# Mutational analysis of a minibinder against a Clostridium LXG domain-containing protein

Target, an LXG domain-containing protein from Clostridium (possibly a single domain): MDKQIELKRLIADFNVVVNRLNKADKYFNNESDRKCTDEDFEKFEPTYTSLLKQASEFANRIENFIGRPLTTYESLHGINI

Starting minibinder, 73 residues: DELKKELEEEKLKLTKFLLLKFKDIIKDHKSPRELKRAYLYFQREARKYGLEEALDEMYDYYDEILEEREAEQ

In silico complex, binder last:
């Protein structure tokens, strides 16, 4: 029971981080109304790196729970519950 | 030794995520300037964490994308 609740929380947190990364990707690819300048990119780099590391850490913990690697889809787009 | 195994596992996982995001971003319709900017960011991160296999794969993929775009012109 507690382990299933913990797994669901890990997945939710992972999905939030992945969604934040994907939103940042659209901005950096100039797929939004505002064009990302080189200065904007440099300013955001530490945050983007932190999000990458958080996603990797959540993914590792989730994989240990479920006993399999995440798929490419899950890694890039999040895990459907 | 357990700590060393944990660090290598974390490094392998970070390599996977960096490569996945790099390839996903590079595939998008970016100008040459934006493409180079993204490549340099990911290259710096891979170097920072000593991800030698990622550096080689990033270089090969970046070169492939540049060749594809040159051929389209």

The site was a mostly helical surface of the target, engaged by two binder helices. Binder helix 1 ran from target Asn60 and Glu63, past Ser56 and Leu52, to Asp25 and Asn29. Binder helix 2 faced target Phe41, Tyr48 and Thr49, along with the acidic Asp38 and Glu45.

All structures and outcomes described here were predicted computationally, and none was measured. Each variant was built on and compared with the best design so far, termed the baseline.

## 1. L18P, L20I, Y49E

Here L18P, L20I and Y49E were predicted to lower binding sharply. The variant could not be placed reliably on the target, so its contacts were unknown. In the baseline, binder Leu18 and Leu20 only grazed the target, while Tyr49 rested against target Lys53. Proline lacks the backbone NH needed for helical hydrogen bonding and may have disrupted helix 1, although its effect was not isolated. The starting design remained the baseline.

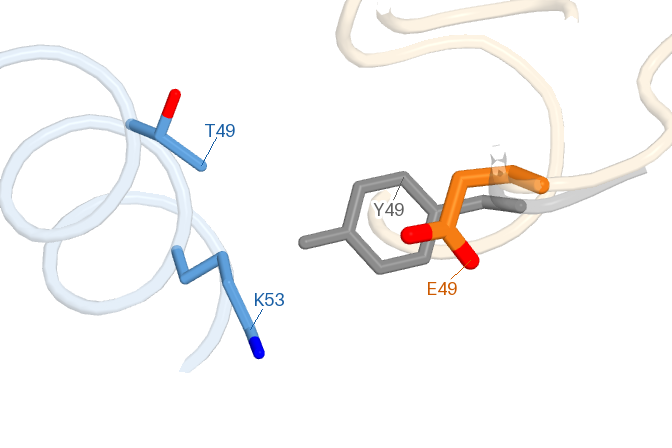
Binder Y49E overlaid on the baseline pose, with the old side chain in gray, the new one in orange, and target Thr49 and Lys53 in blue. In every panel, a dashed line is a polar contact in that particular model; a bond that most other predictions lack is treated as absent in the text.

## 2. K13M, K21F, E34K

Predicted binding with K13M, K21F and E34K improved. Binder Met13 gave up the lysine's salt bridge to target Glu63 and lay along Ser56, Ala59, Asn60 and Glu63. Binder Phe21 lost polar links to target Asn22 and Asp25 but settled among Leu21, Leu52 and Leu76, a nonpolar patch suited to an aromatic ring. Binder Lys34 hydrogen-bonded to the backbone of target Asn30 and added a salt bridge to Asp33.

Both nonpolar packing and charge pairing may have contributed. All three mutations were carried forward.

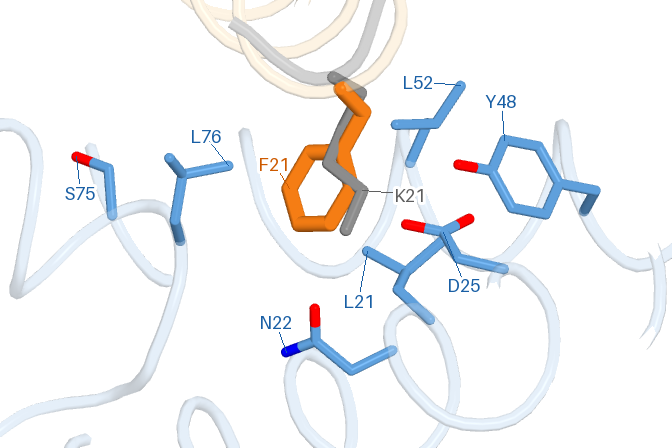
Binder K21F with target Leu21, Asn22, Asp25, Leu52 and Leu76.

## 3. E10P, R33L, E45Q

With E10P, R33L and E45Q introduced, the modelled affinity of the binder for the target fell steeply. No dependable arrangement of the complex emerged. Binder Arg33 had formed salt bridges with target Asp33 and Asp38, which leucine cannot make, and binder Glu45 had hydrogen-bonded to target Thr49. Binder Glu10 had made little contact, but a proline there could have distorted helix 1. These possible causes could not be separated, and the baseline was retained.

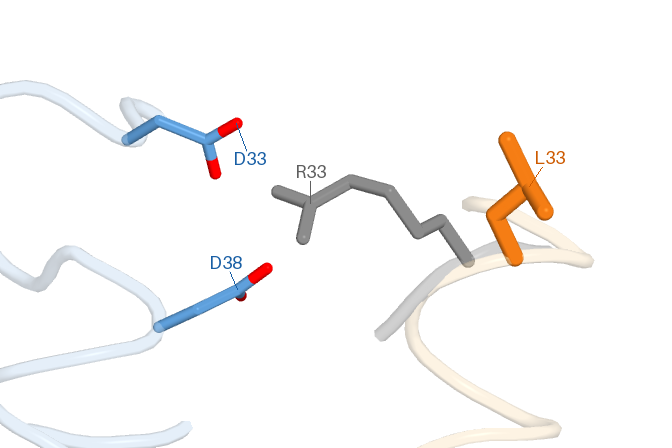
Binder R33L overlaid on the baseline pose, with target Asp33 and Asp38.

## 4. D24N

Our model estimated that D24N boosted binding. Binder Asp24 had sat close to target Asp25, bringing negative charges together. Asparagine, similar in size but neutral, kept the contact with target Leu76. Relief of this repulsion probably explained the gain, which came despite the loss of a hydrogen bond from binder Lys16 to target Ser75. D24N joined the baseline.

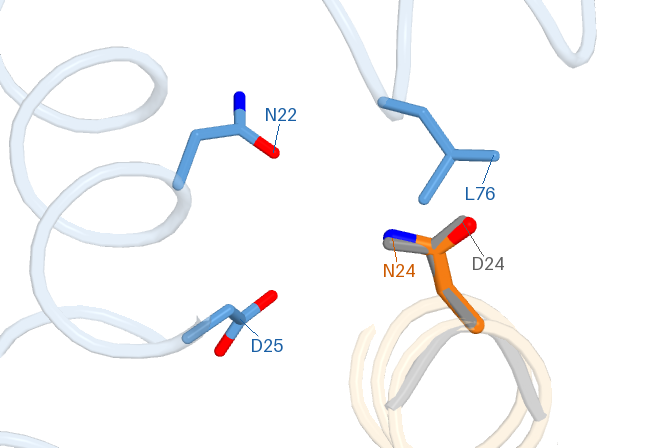
Binder D24N with target Asn22, Asp25 and Leu76.

## 5. M13Q, F17I

Here M13Q and F17I kept predicted binding about steady. Binder Gln13 retained most of the methionine's packing and hydrogen-bonded to target Glu63. Binder Ile17 touched only target Ser56, whereas phenylalanine had also reached target Phe14, Ala55, Ala59 and Ser75. Nearby, binder Leu14 exchanged its contact with target Leu52 for packing and a hydrogen bond at Ser56. Gains and losses may have balanced, and the variant was not adopted.

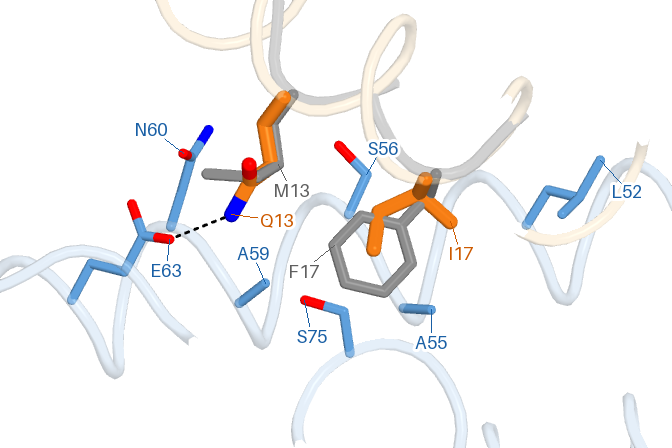
Binder M13Q and F17I with target Ala55, Ser56, Ala59, Asn60, Glu63 and Ser75.

## 6. E45I

Computed binding with E45I worsened. Binder Glu45 had accepted a hydrogen bond from target Thr49. Isoleucine packed against target Glu45, Tyr48 and Thr49 but could not replace that bond. Binder Tyr41 also lost its bond to the backbone of target Thr49, and binder Arg33 its salt bridge to target Asp38. New contacts, including a salt bridge from binder Arg44 to target Glu42, apparently did not compensate. The baseline was unchanged.

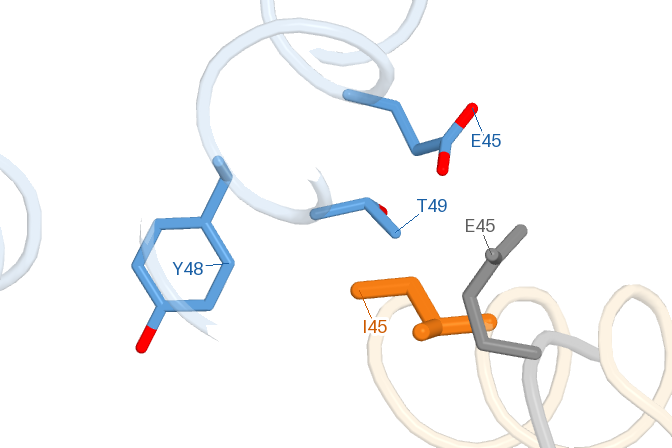
Binder E45I with target Glu45, Tyr48 and Thr49.

## 7. R37D, Y41D, E45K

With R37D, Y41D and E45K introduced, predicted affinity fell greatly, and the binder's position became uncertain. In the baseline, binder Arg37 paired with target Asp38, binder Tyr41 lay against target Phe41, Glu45 and Tyr48, and binder Glu45 bonded to target Thr49. The new aspartates would have faced an acidic surface, so charge repulsion and the missing aromatic ring were plausible causes. None of the mutations was kept.

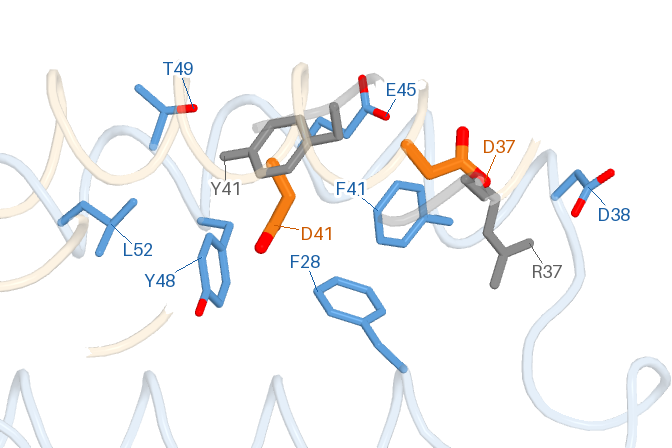
Binder Y41D and R37D overlaid on the baseline pose, with target Asp38, Phe41, Glu45, Tyr48 and Thr49.

## 8. E9K, L14F, R37Y

Our model estimated that E9K, L14F and R37Y strengthened binding. Binder Lys9 kept a backbone hydrogen bond to target Asn60, packed against that residue and gained a bond to Asn64. Binder Phe14 covered target Leu52 and Lys53, as leucine had, with a larger side chain. Binder Tyr37 lost the arginine's salt bridge but stayed against target Asp38 and Phe41 and hydrogen-bonded to target Glu45.

Tyrosine may have suited this mixed aromatic and acidic patch, though no single mutation could be credited. All three entered the baseline.

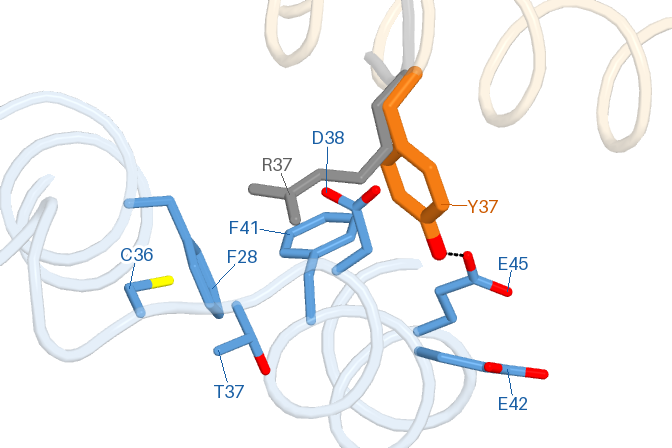
Binder R37Y with target Phe28, Asp38, Phe41, Glu42 and Glu45.

## 9. F17I, H29S

Here F17I and H29S were predicted to raise binding. Binder Ile17 again kept only target Ser56 from the phenylalanine's contacts. Binder Ser29 scarcely reached target Asn29, to which histidine had hydrogen-bonded. Elsewhere, binder Met13 regained a contact with target Glu63, and binder Phe14 gained packing and a backbone hydrogen bond at target Ser56.

The mutated residues' own contacts did not explain the gain, but smaller side chains may have let helix 1 seat better. F17I had brought no net gain alongside M13Q in variant 5, so its individual contribution remained unclear. Both mutations were carried forward.

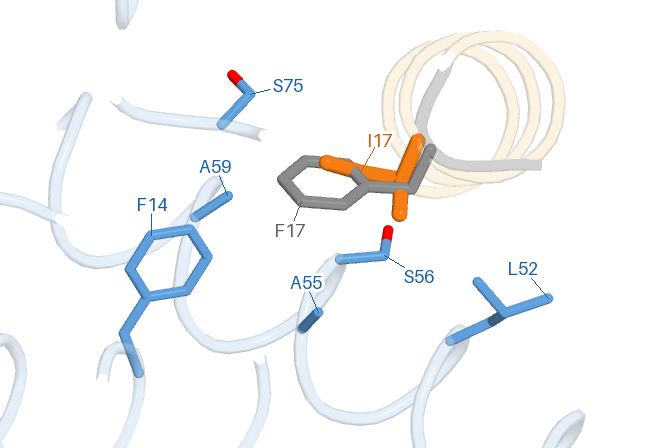
Binder F17I with target Phe14, Ala55, Ser56, Ala59 and Ser75.

## 10. K9S, L20I, Y41N

Modelled binding with K9S, L20I and Y41N worsened markedly. Binder Asn41 still touched target Phe41 but lost the tyrosine's contacts with target Glu45, Tyr48 and Thr49. Binder Ser9 lost the backbone bond to target Asn60, whereas binder Ile20 extended its packing from target Leu76 to Thr72 and Ser75. The negatively charged Glu45 residues of the two chains also drew close. Removal of the tyrosine was a likely contributor but was not tested alone. The baseline stood.

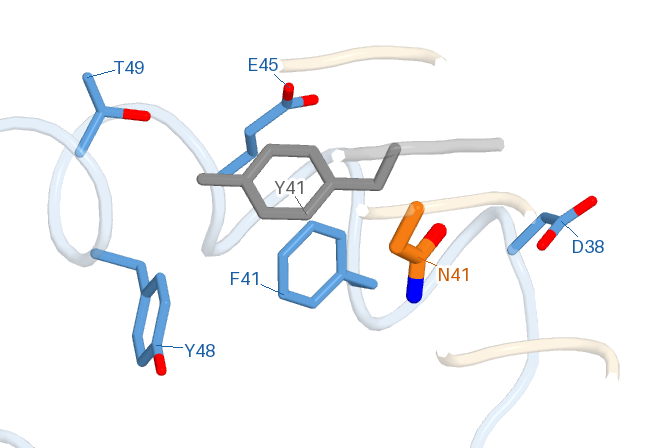
Binder Y41N with target Phe41, Glu45, Tyr48 and Thr49.

## 11. E45I

With E45I introduced into the updated baseline, the computed affinity fell. Binder Ile45 lost the hydrogen bond to target Thr49 and instead leaned on target Phe41 and Glu45. Binder Phe14 also lost its contacts with target Ser56. Together with variant 6, this suggested that nonpolar packing at binder position 45 was a poor substitute for the polar bond. Glutamate was retained.

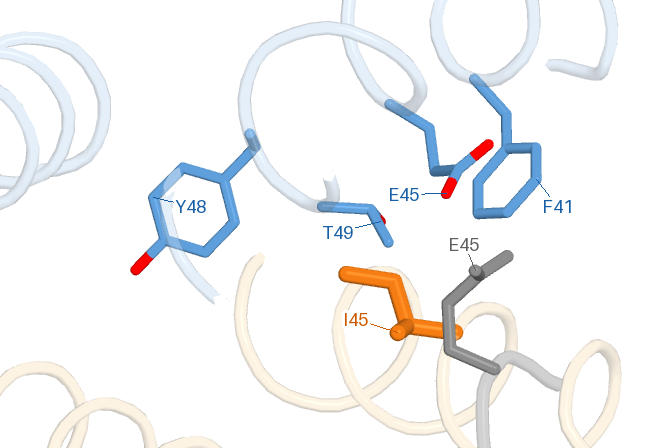
Binder E45I with target Phe41, Glu45, Tyr48 and Thr49.

## 12. E2S, Y41L, F42H

Our model estimated that E2S, Y41L and F42H greatly diminished binding. Binder position 2 made no lasting target contact before or after mutation. Binder Leu41 preserved packing against target Phe41, Glu45 and Tyr48 but lost the hydrogen bonds to target Thr49 and the target Glu45 backbone. Binder His42 stayed against target Tyr48 and added a hydrogen bond to it.

Packing alone may therefore have been insufficient at binder position 41, although the other mutations could also have been costly. The variant was discarded.

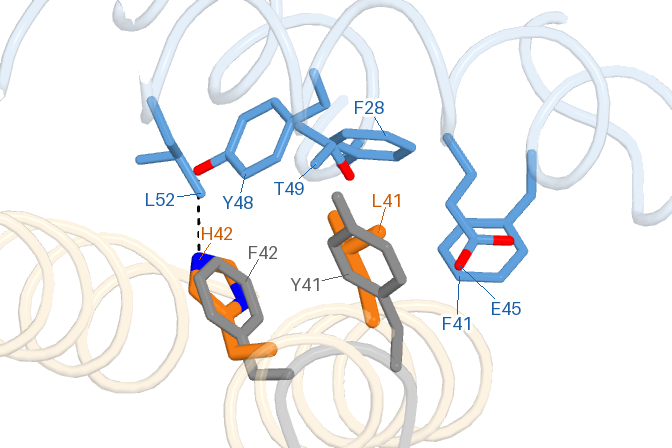
Binder Y41L and F42H with target Phe41, Glu45, Tyr48 and Thr49.

## 13. L18A, I25F, E45I

Here L18A, I25F and E45I lowered predicted binding. Binder Ala18 only brushed target Leu52, where leucine had made no stable contact. Binder Phe25 kept the isoleucine's contacts with target Asp25, Phe28 and Asn29 and added packing on Asn29. Binder Ile45 again lacked the bond to target Thr49. Because E45I was unfavorable alone, it could have accounted for the decline, leaving the other effects unresolved. The baseline did not change.

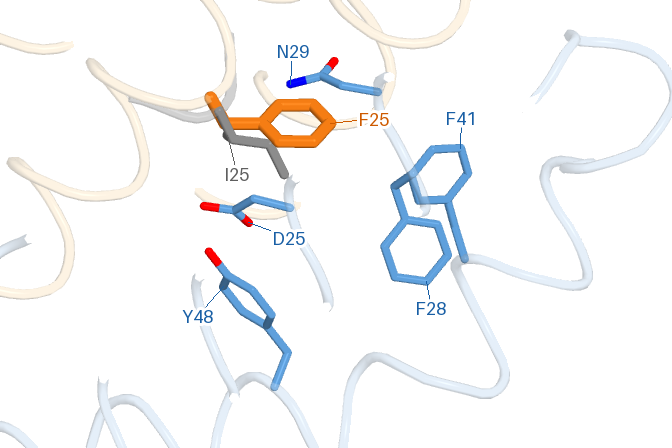
Binder I25F with target Asp25, Phe28 and Asn29.

## 14. E10M, F21Y, K30R

Predicted binding with E10M, F21Y and K30R worsened severely, and the model gave no trustworthy placement. Binder Glu10 and Lys30 had been peripheral, whereas Phe21 had nestled among target Val18, Leu21, Leu52 and Leu76. Forcing a hydroxyl group into that nonpolar patch was a plausible cause, though neither new contacts nor a single mutation confirmed it. No mutation was carried forward.

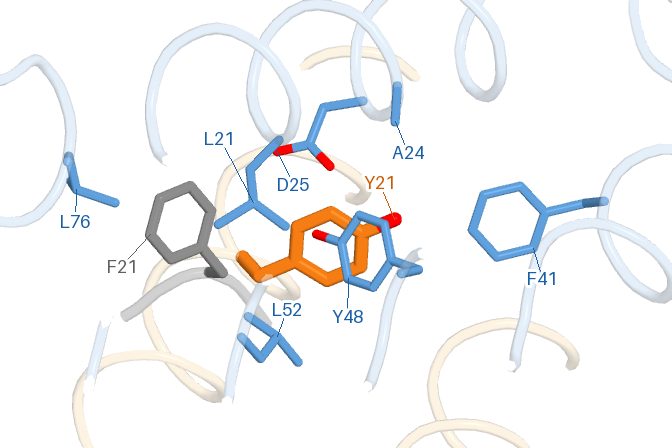
Binder F21Y overlaid on the baseline pose, with target Leu21, Asp25, Tyr48, Leu52 and Leu76.

## 15. L20T

With L20T introduced, the expected affinity for the target fell sharply. Binder Thr20 still touched target Leu76, as leucine had. On the other helix, binder Tyr37 and Tyr41 lost hydrogen bonds to the backbones of target Glu42 and Glu45, respectively. These modest changes did not readily explain so large an effect. Threonine is more polar than leucine and, being β-branched, less favorable in a helix, and either property may have mattered. Leucine was retained.

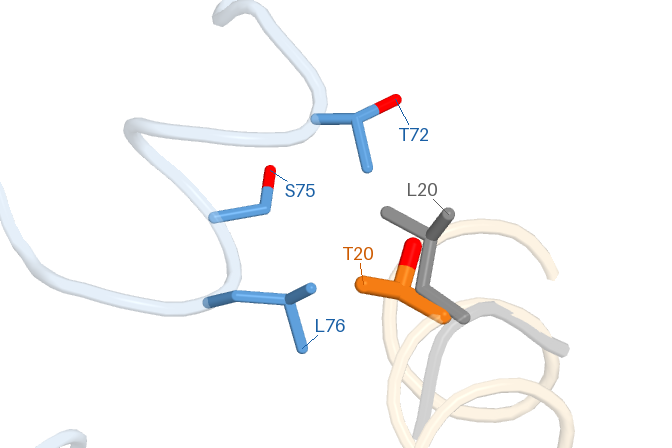
Binder L20T with target Thr72, Ser75 and Leu76.

## 16. Y37H, E45L

Our model estimated that Y37H and E45L diminished binding. Binder His37 touched target Phe28 and Cys36 but lost the tyrosine's packing on target Asp38 and Phe41 and its hydrogen bonds to target Glu42 and Glu45. Binder Leu45 traded the bond to target Thr49 for packing on target Glu45. Lost polar contacts at either position could have been responsible, and the baseline was kept.

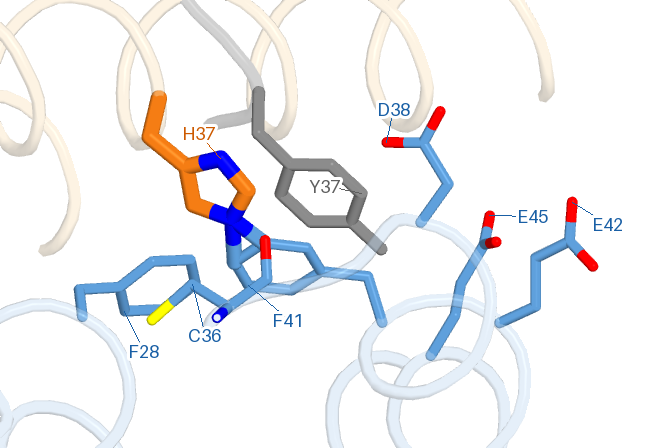
Binder Y37H with target Phe28, Cys36, Asp38, Phe41, Glu42 and Glu45.

## Final design and target preferences

Variant 9 was the best design overall. It carried E9K, K13M, L14F, F17I, K21F, D24N, H29S, E34K and R37Y, and was predicted to bind far better than the starting design, with a confidently modelled interface.

Final sequence: DELKKELEKEKLMFTKILLLFFKNIIKDSKSPRKLKYAYLYFQREARKYGLEEALDEMYDYYDEILEEREAEQ

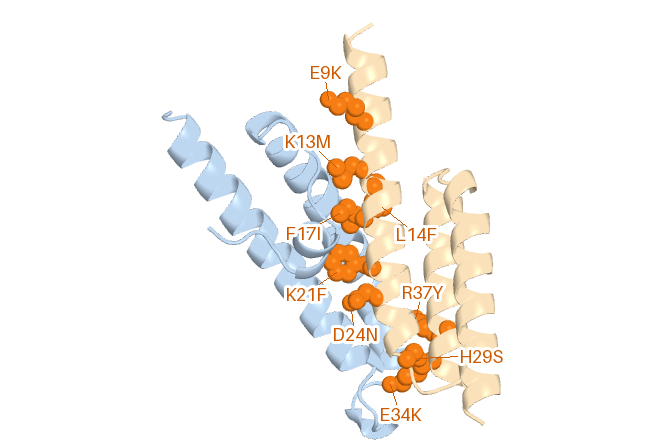
The final complex, with the target in pale blue, the binder in pale orange, and side chains that differ from the start as orange spheres.

On binder helix 1, the predictions favored a largely nonpolar face. Binder Phe21 occupied the target's leucine-rich patch, binder Leu20 met target Leu76, and binder Met13, Phe14 and Ile17 gathered around target Ser56. Single mutations supported leucine over threonine at position 20 and neutral asparagine over aspartate at position 24. The other preferences on this helix rested on combined changes.

On binder helix 2, the predictions favored aromatic and polar side chains able to form hydrogen bonds. Binder Tyr37 and Tyr41 combined such bonds with packing around target Phe41, while binder Arg33 and Lys34 complemented target Asp38 and Asp33. The most direct evidence was for binder Glu45, the partner of target Thr49.

The predictions favored avoiding nonpolar replacements for binder Glu45 and negative charge beside target Asp25. With less certainty, because these mutations came in groups, they also argued against prolines within helix 1, aspartates at binder positions 37 and 41, tyrosine at position 21, and removal of binder Tyr41.